The target was the olfactomedin-like domain of human Olfactomedin-4.

Target sequence: SCGHGGVVNISKPSVVQLNWRGFSYLYGAWGRDYSPQHPNKGLYWVAPLNTDGRLLEYYRLYNTLDDLLLYINARELRITYGQGSGTAVYNNNMYVNMYNTGNIARVNLTTNTIAVTQTLPNAAYNNRFSYANVAWQDIDFAVDENGLWVIYSTEASTGNMVISKLNDTTLQVLNTWYTKQYKPSASNAFMVCGVLYATRTMNTRTEEIFYYYDTNTGKEGKLDIVMHKMQEKVQSINYNPFDQKLYVYNDGYLLNYDLSVLQ

Starting nanobody, numbered sequentially rather than by an antibody scheme: QWQLVESGGGLVQAGGSLRLSCTASGFTFSSSLMAWYRQTAGNEREWVAFIDPDGGTLYAKSVKGRFTISRDNAKNTVYLQMNSLKPEDTAVYYCATTDLSLPVTSRKAYWGQGTPVTVSS

Here is the predicted structure of the unmutated complex.
């Protein structure tokens, strides 16, 4: 397990891809697949989104970072039912909020077929409690060392973040935690070792990791870790446990960051 | 048919500088990304630097601040200025290109033959 004292620092961003015509969707998500049985073999994935960040129409898979850098050897796959930049990839599956609903789906990356659909109980959707400055991300999937999570809100939580651990095969909710952090006041969030970290925008070049909730203990609190960025809005954040990097989609820029944890 | 020809490699003392060139022909250079890679004996090629058609640049952490990539579209040439060279920079340096005007289904990376660089201590 992850017996560390939590995230204490984050590096300056490494820009992996530059905004260029024909590639430059402002909205999207990206990351590296984490497969616990083969953690060093994860594919890189990019899901640019159309129309103010609502419509997930396709995604690309790259075997190596070099292929992504050279814009070659992509496997491009089309879907018609995805919504928002809260998408994540885990163990060769993509997890999406289904268009115009609070439903969620597991998409098998090998076959590009929906394997499971599930209602996320009581989840707000369609911008009811999305993050600040990011539309259509009421339902935000996260991956960490413990597997698949979802960060969302309900009417009952009055917009405060609710964290659920999911069975990654069936999408059944296994456990749920209720925070005191209003989701629309955060810019984004991610999970590391069972701890939620939330960000807020400080200015056009800086985010702050300002809040944590430890699902292992129920402890929550404030942080002031500075996170530099290239553009104004952080569209998505995805963590990979193998390389301990955050993968951030920042207004068309693909960034990654190294995390430091307290031992 | 395309060709990439690297030049400018050689022997240099640690702390010194070299400028590599890669001249391209047979494709649309102004719509191409250009990259430099290097390979040491017994290891896979590693990425060094990248420049897109609009002049945006990106560098590997091991060379950032010491190496500069640039392009001259009129001469169909990309350059790698290598300063403050270290013995670990010793490698064969390869130029690579992808023509971004081509559809994804026909897009391929093309590689030069390489130019050796030796940095002595």
């Amino acid at each position: 397990s992850c017996g560390h004292g939590g995230v204490v620092n984050i590096s300056k961003p490494s820009v992996v891809q530059l905004n260029w015509r024909g590639f430059s969707y402002l909205y999207g998500a990206w990351g590296r697949d984490y497969s616990p049985q083969h953690p060093n073999k994860g594919l890189y994935w990019v899901a640019p989104l159309n129309t103010d960040g609502r419509l997930l129409e396709y995604y690309r898979l790259y075997n190596t970072l070099d292929d992504l850098l050279l814009y070659i050897n992509a496997r491009e796959l089309r879907i018609t039912y995805g919504q928002g930049s809260g998408t994540a990839v885990y163990n060769n599956n993509m997890y999406v909020n289904m268009y115009n609903t609070g439903n969620i789906a597991r998409v098998n990356l090998t076959t590009n077929t929906i394997a499971v659909t599930q209602t996320l109980p009581n989840a707000a959707y369609n911008n009811r409690f999305s993050y600040a400055n990011v539309a259509w991300q009421d339902i935000d999937f996260a991956v960490d060392e413990n597997g698949l999570w979802v960060i969302y809100s309900t009417e009952a939580s009055t917009g405060n973040m609710v964290i659920s651990k999911l069975n990654d095969t069936t999408l059944q909710v296994l456990n749920t935690w209720y925070t005191k952090q209003y989701k629309p006041s955060a810019s984004n969030a991610f999970m590391v070792c069972g701890v939620l970290y939330a960000t807020r925008t400080m200015n056009t070049r800086t985010e702050e990791i300002f809040y944590y909730y430890d699902t292992n203990t129920g402890k929550e609190g404030k942080l002031d870790i500075v996170m530099h960025k290239m553009q104004e809005k952080v569209q998505s954040i995805n963590y990979n446990p193998f390389d301990q990097k955050l993968y951030v989609y920042n207004d068309g820029y693909l960034l990654n960051y190294d995390l430091s944890v307290l031992q | 048919q395309w060709q990439l020809v690297e030049s400018g490699g050689g022997l240099v003392q640690a702390g010194g500088s070299l400028r590599l060139s890669c001249t391209a022909s047979g494709f649309t250079f102004s719509s191409s990304l250009m990259a430099w890679y290097r390979q040491t004996a017994g290891n896979e090629r590693e990425w060094v630097a990248f420049i897109d058609p609009d002049g945006g640049t990106l560098y590997a952490k091991s060379v950032k601040g010491r190496f500069t990539i640039s392009r001259d579209n009129a001469k169909n040439t990309v350059y790698l200025q290598m300063n403050s060279l270290k013995p670990e920079d010793t490698a064969v340096y390869y130029c690579a290109t992808t023509d971004l005007s081509l559809p994804v289904t026909s897009r391929k990376a093309y590689w030069g033959q390489g130019t050796p660089v030796t940095v002595s201590s």

All structures were modelled, and the binding effects estimated from them have not been tested experimentally.

## Mutant 1: Pro53Trp, Asp54Val, Thr98Leu

Combining Pro53Trp and Asp54Val in CDR2 with Thr98Leu in CDR3 was predicted to be severely damaging. In the starting nanobody, Pro53 rested against target Trp20, which Asp54 only grazed, while Thr98 hydrogen-bonded to the backbone of target Leu70 and touched Ile72. The mutant could not be placed reliably on the target. Leucine lacks the hydroxyl needed for that hydrogen bond, a plausible cost that could not be separated from the CDR2 changes.

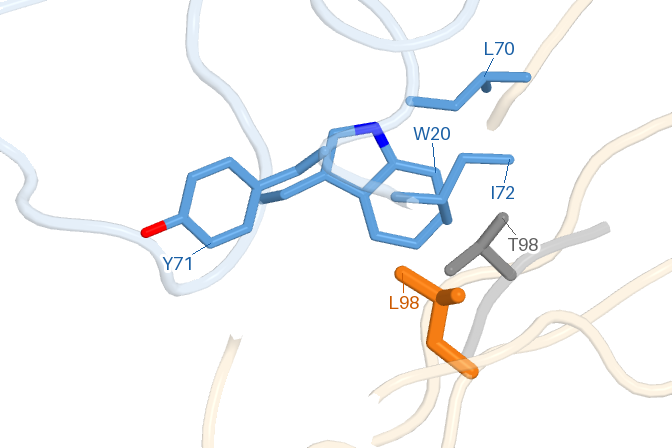
Thr98Leu, with the old side chain in gray, the new one in orange and target Trp20, Leu70, Tyr71 and Ile72 in blue. Throughout, dashed lines are the polar contacts of just the one model drawn; a bond that most other predictions lack is treated as absent in the text.

## Mutant 2: Asp52Phe, Asp54Leu, Arg107Tyr

A strongly deleterious effect was predicted for Asp52Phe, Asp54Leu and Arg107Tyr. Asp52 had lain against target Trp20, with Asp54 at its margin, and Arg107 in CDR3 had both contacted target Tyr71 and hydrogen-bonded to its backbone. No dependable binding mode emerged. Exchanging three charged residues for bulky, largely nonpolar ones may have disturbed the fit of both loops.

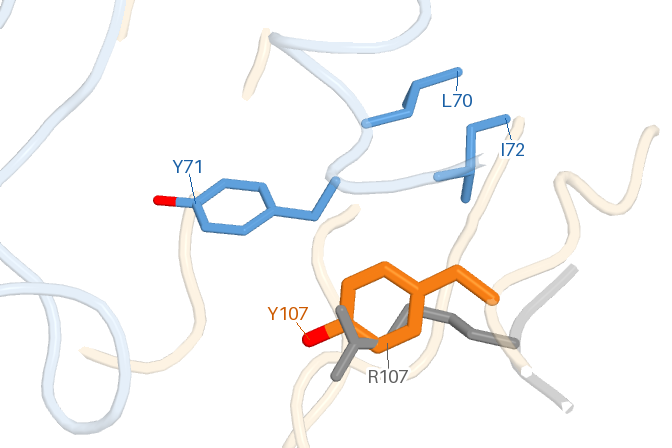
Arg107Tyr, superimposed on the pose of the earlier design, beside target Leu70, Tyr71 and Ile72.

## Mutant 3: Leu58Glu, Thr98Pro

Leu58Glu with Thr98Pro was predicted to be highly damaging. Leu58 in CDR2 had covered Val15 and Val16 on a target strand, and the mutant's orientation was left uncertain. Glutamate probably suited these nonpolar side chains poorly, while proline removed the hydroxyl directed at target Leu70 and may have strained the base of CDR3.

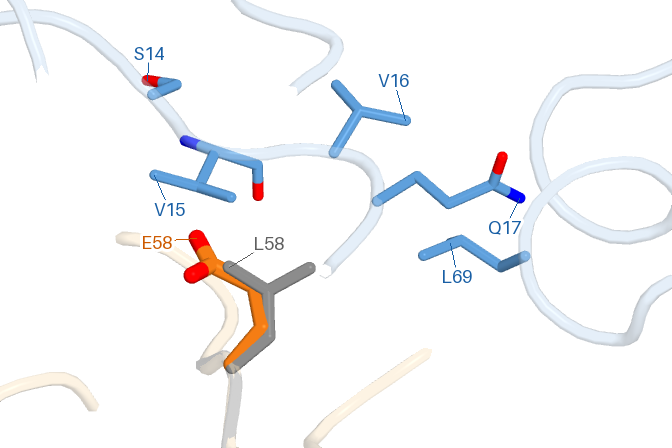
Leu58Glu, shown with target Ser14, Val15, Val16, Gln17 and Leu69.

## Mutant 4: Asp52Thr, Asp54Arg

The CDR2 replacements Asp52Thr and Asp54Arg were together predicted to be deleterious. Locally little changed: Thr52 still lay against target Trp20, and Arg54 only skimmed it. However, the nanobody's Thr98 lost its hydrogen bond to target Leu70, suggesting that changes in one loop had shifted the seating of another.

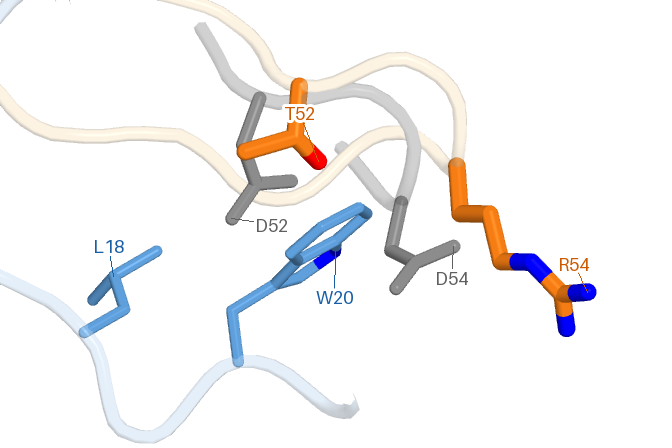
Asp52Thr and Asp54Arg near target Leu18 and Trp20.

## Mutant 5: Leu33Gln, Thr98Ala

Pairing Leu33Gln in CDR1 with Thr98Ala was predicted to be very damaging. Leu33 had made nonpolar contact with target Leu70 and Tyr71, the same segment that Thr98 held by its backbone. The mutant gave no trustworthy complex, possibly because a polar amide and a missing hydroxyl loosened two holds on this segment at once.

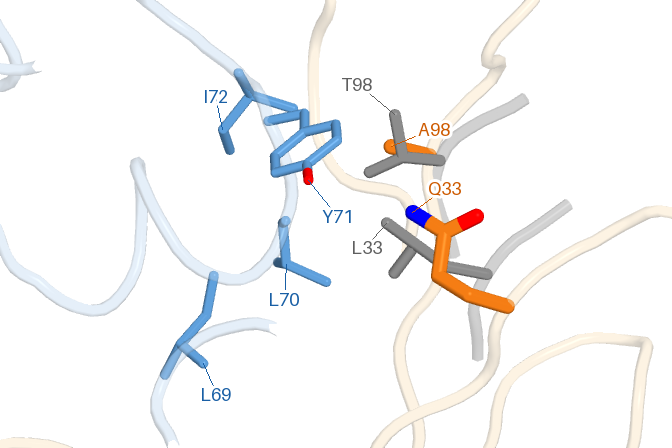
Leu33Gln and Thr98Ala with target Leu69, Leu70, Tyr71 and Ile72.

## Mutant 6: Asp54Met, Ala109Met

For Asp54Met with Ala109Met, the predicted effect was sharply deleterious. Both original residues made only marginal contact, Asp54 with target Trp20 and Ala109, in CDR3, with target Leu70 and Ile72. Losing such light contacts did not explain why the mutant lacked a reliable placement, although methionine may have needed more room than position 109 offered.

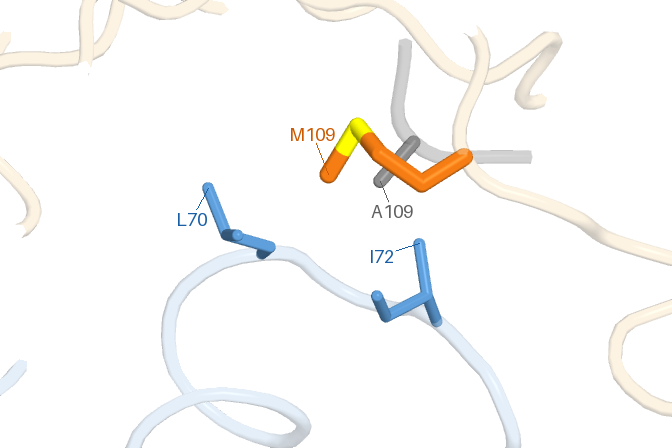
Ala109Met beside target Leu70 and Ile72.

## Mutant 7: Phe50Leu, Asp52Ser

Phe50Leu and Asp52Ser, both in CDR2, were predicted to be advantageous as a pair, and this mutant replaced the starting design as the parent sequence. Ser52 kept the packing against target Trp20 and added a hydrogen bond to it. Leu50 only brushed target Leu69, on which phenylalanine had rested. The new bond, or the removal of a charge beside the indole ring, may have outweighed that loss, but neither replacement was tested alone.

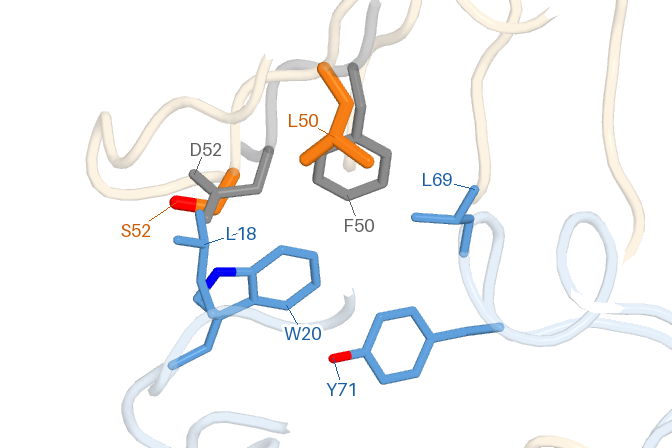
Phe50Leu and Asp52Ser among target Leu18, Trp20, Leu69 and Tyr71.

## Mutant 8: Leu50Phe, Gly56Arg, Thr98Ser

Relative to the new parent sequence, the reversion Leu50Phe with Gly56Arg and Thr98Ser was predicted to be damaging. Phe50 made only glancing contacts, while Arg56 in CDR2 settled on target Leu18, which glycine had scarcely reached. Ser98 preserved the backbone hydrogen bond but gave up packing against target Leu70 and Ile72, hinting that the threonine methyl group also mattered. Elsewhere, Leu33 gained contact with target Leu70, and Leu58 lost target Val16.

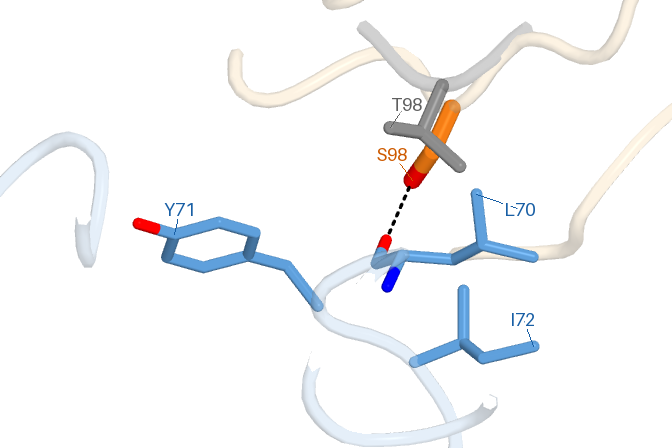
Thr98Ser next to target Leu70, Tyr71 and Ile72.

## Mutant 9: Asp54Ser, Leu58Phe

The mutant carrying Asp54Ser and Leu58Phe was predicted to be deleterious. Ser54 lost the aspartate's faint contacts with target Trp20 and Arg21. Phe58 retained target Val15 and Leu18 and exchanged Val16 for Gln17 and Tyr253, while the nanobody's Leu100 came away from target Trp20. The larger ring thus reached further, perhaps at the expense of the fit around that tryptophan.

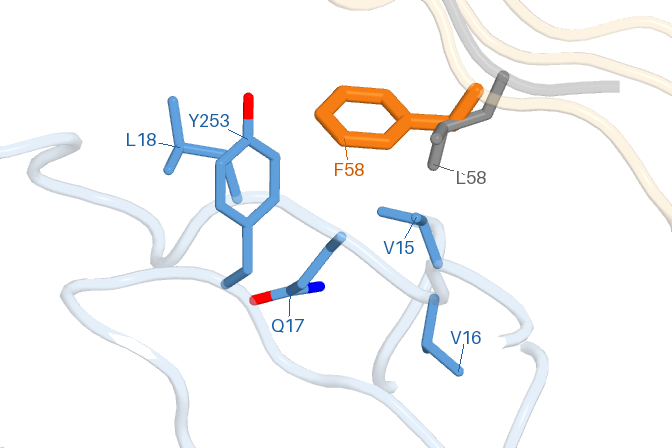
Leu58Phe with target Val15, Val16, Gln17, Leu18 and Tyr253.

## Mutant 10: Ser52Met, Leu58Ala, Thr105Asp

A beneficial effect was predicted for Ser52Met, Leu58Ala and Thr105Asp, and all three entered the parent sequence. Met52 surrendered the serine hydrogen bond but spread across target Leu18, Trp20 and Tyr71, a nonpolar cluster well suited to a flexible thioether. Ala58 kept only target Val15, and Leu33 gained contact with target Leu70. Position 105 in CDR3 made no persistent contact before or after. The broader packing of methionine was a likely contributor, although it was not isolated.

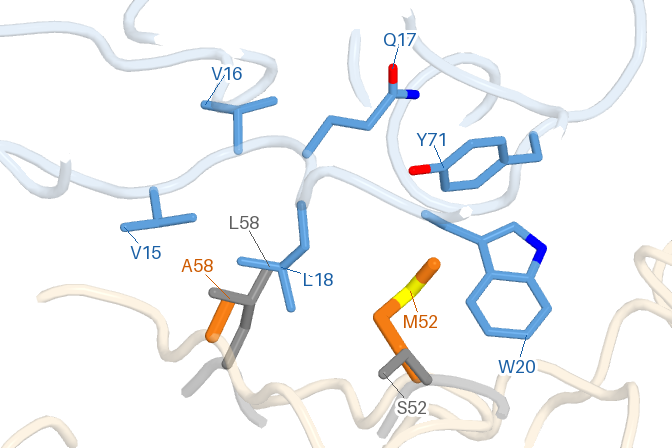
Leu58Ala and Ser52Met with target Val15 to Leu18, Trp20 and Tyr71.

## Mutant 11: Met52Asn, Leu100Gln, Ala109Val

Together, Met52Asn, Leu100Gln and Ala109Val were predicted to be severely deleterious. Met52 and the CDR3 residue Leu100 had jointly covered target Leu18, Trp20, Phe23 and Tyr71, and no convincing complex was obtained for the mutant. Polar amides were probably poor partners for this largely aromatic surface. Valine also added bulk where Ala109 had just reached target Leu70 and Ile72.

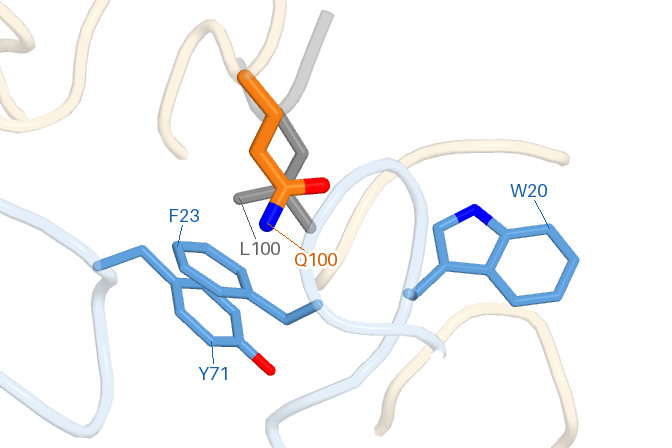
Leu100Gln near target Trp20, Phe23 and Tyr71.

## Mutant 12: Ala35Ser, Arg107Leu

Ala35Ser in CDR1 combined with Arg107Leu was predicted to be advantageous, and both replacements were carried forward. Ser35 lightly touched target Leu69 as well as Leu70. Arg107 had packed against target Phe23, Tyr71 and Ile72 and bonded to the Tyr71 backbone, whereas Leu107 merely skirted Tyr71 to Asn73.

These local contacts did not account for the gain, which may have come from a resettling of the interface. Leu50 now met target Gln17, Val104 reached target Glu76 and Ala109 closed on target Leu70. In exchange, Tyr37 stopped packing against target Asp66, as did Pro53 and Asp54 against target Trp20.

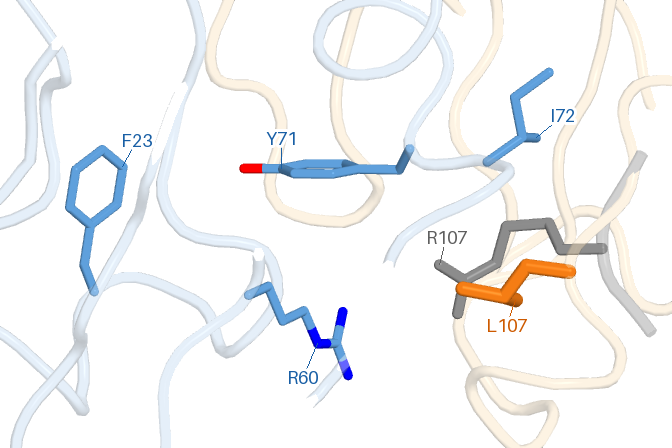
Arg107Leu with target Phe23, Arg60, Tyr71 and Ile72.

## Mutant 13: Gly56His, Val104Asp

Introducing Gly56His and Val104Asp was predicted to be strongly damaging. His56 gained packing against target Leu18 and Phe23, and Tyr37 regained it against target Asp66. In CDR3, Val104 had lain across target Arg60 and Glu76; aspartate instead formed salt bridges with target Arg21 and Arg60 but sat close to the negative Glu76. Repulsion and the cost of desolvating a carboxylate may have outweighed those bridges, although a penalty from histidine could not be excluded.

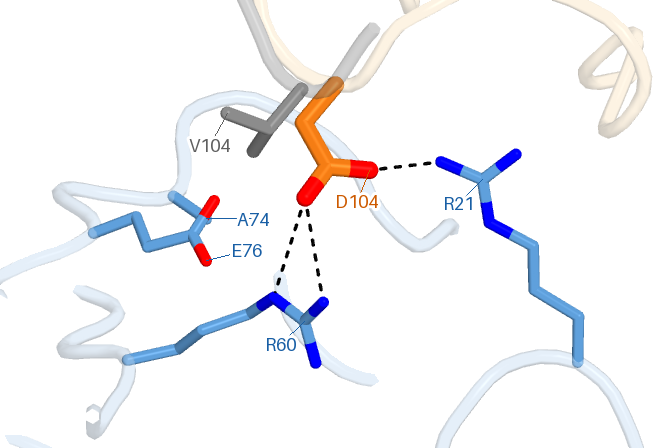
Val104Asp among target Arg21, Arg60, Ala74 and Glu76.

## Mutant 14: Val104Pro, Leu107Arg

Val104Pro with the reversion Leu107Arg was predicted to be highly deleterious. Pro104 kept target Arg60 but lost Glu76. The restored arginine, like leucine, only grazed target Tyr71 to Asn73 and did not recover its former hydrogen bond. Renewed contacts of Pro53 with target Trp20 and Thr98 with target Ile72 did not compensate, perhaps because proline constrained CDR3 unfavorably.

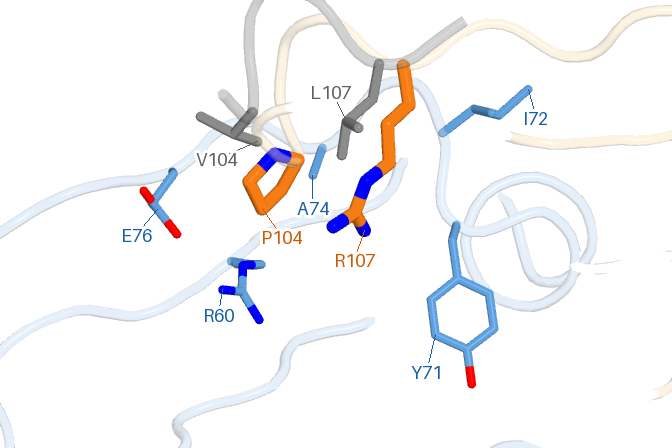
Val104Pro and Leu107Arg with target Arg60, Tyr71, Ile72, Ala74 and Glu76.

## Mutant 15: Pro53Val, Val104Pro

The predicted effect of Pro53Val with Val104Pro was severely damaging. Pro53 had no lasting target contact in the parent sequence, whereas Val104 rested on target Arg60 and Glu76. The mutant could not be positioned with confidence. A second large loss involving Pro104 cast suspicion on that residue, though Pro53 may also have helped to shape CDR2.

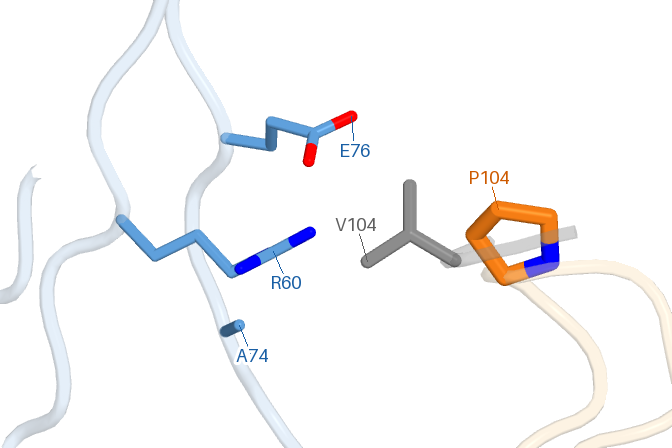
Val104Pro beside target Arg60, Ala74 and Glu76.

## The resulting design and its interface

Mutant 12 was the best design overall and was predicted to bind far better than the starting nanobody. It carried Ala35Ser, Phe50Leu, Asp52Met, Leu58Ala, Thr105Asp and Arg107Leu.

Final sequence: QWQLVESGGGLVQAGGSLRLSCTASGFTFSSSLMSWYRQTAGNEREWVALIMPDGGTAYAKSVKGRFTISRDNAKNTVYLQMNSLKPEDTAVYYCATTDLSLPVDSLKAYWGQGTPVTVSS

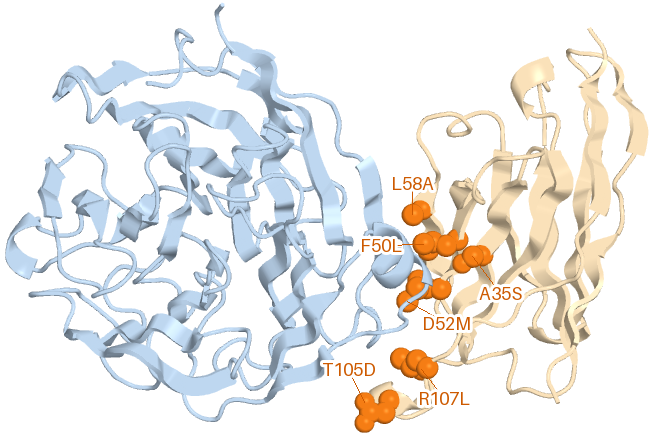
The final complex, with the target in pale blue, the nanobody in pale orange and side chains that differ from the start as orange spheres.

The confidently modelled final interface was largely nonpolar and centered on target Leu69 to Ile72. The nanobody covered this segment with Leu33, Leu100 and Ala109 and the framework aromatics Tyr37, Trp47 and Trp111. Its Lys61 formed a salt bridge with target Asp258, despite the nearby like charge of target Lys245; these framework positions were never varied.

Although replacements were always assessed in groups, the predictions favored a binder with a flexible hydrophobic residue at position 52, spanning target Leu18, Trp20 and Tyr71, supported by leucines at 33 and 100. They also favored threonine at 98 for its bond to the target Leu70 backbone, valine at 104 against target Arg60 and Glu76, leucines at 50 and 107, and small side chains at 58 and 109. Every mutant that replaced Asp54 fared worse, for reasons its modest contacts did not reveal. The predictions disfavored combinations that put polar amides on the aromatic patch, removed the hydroxyl at 98, or introduced aspartate or proline at 104.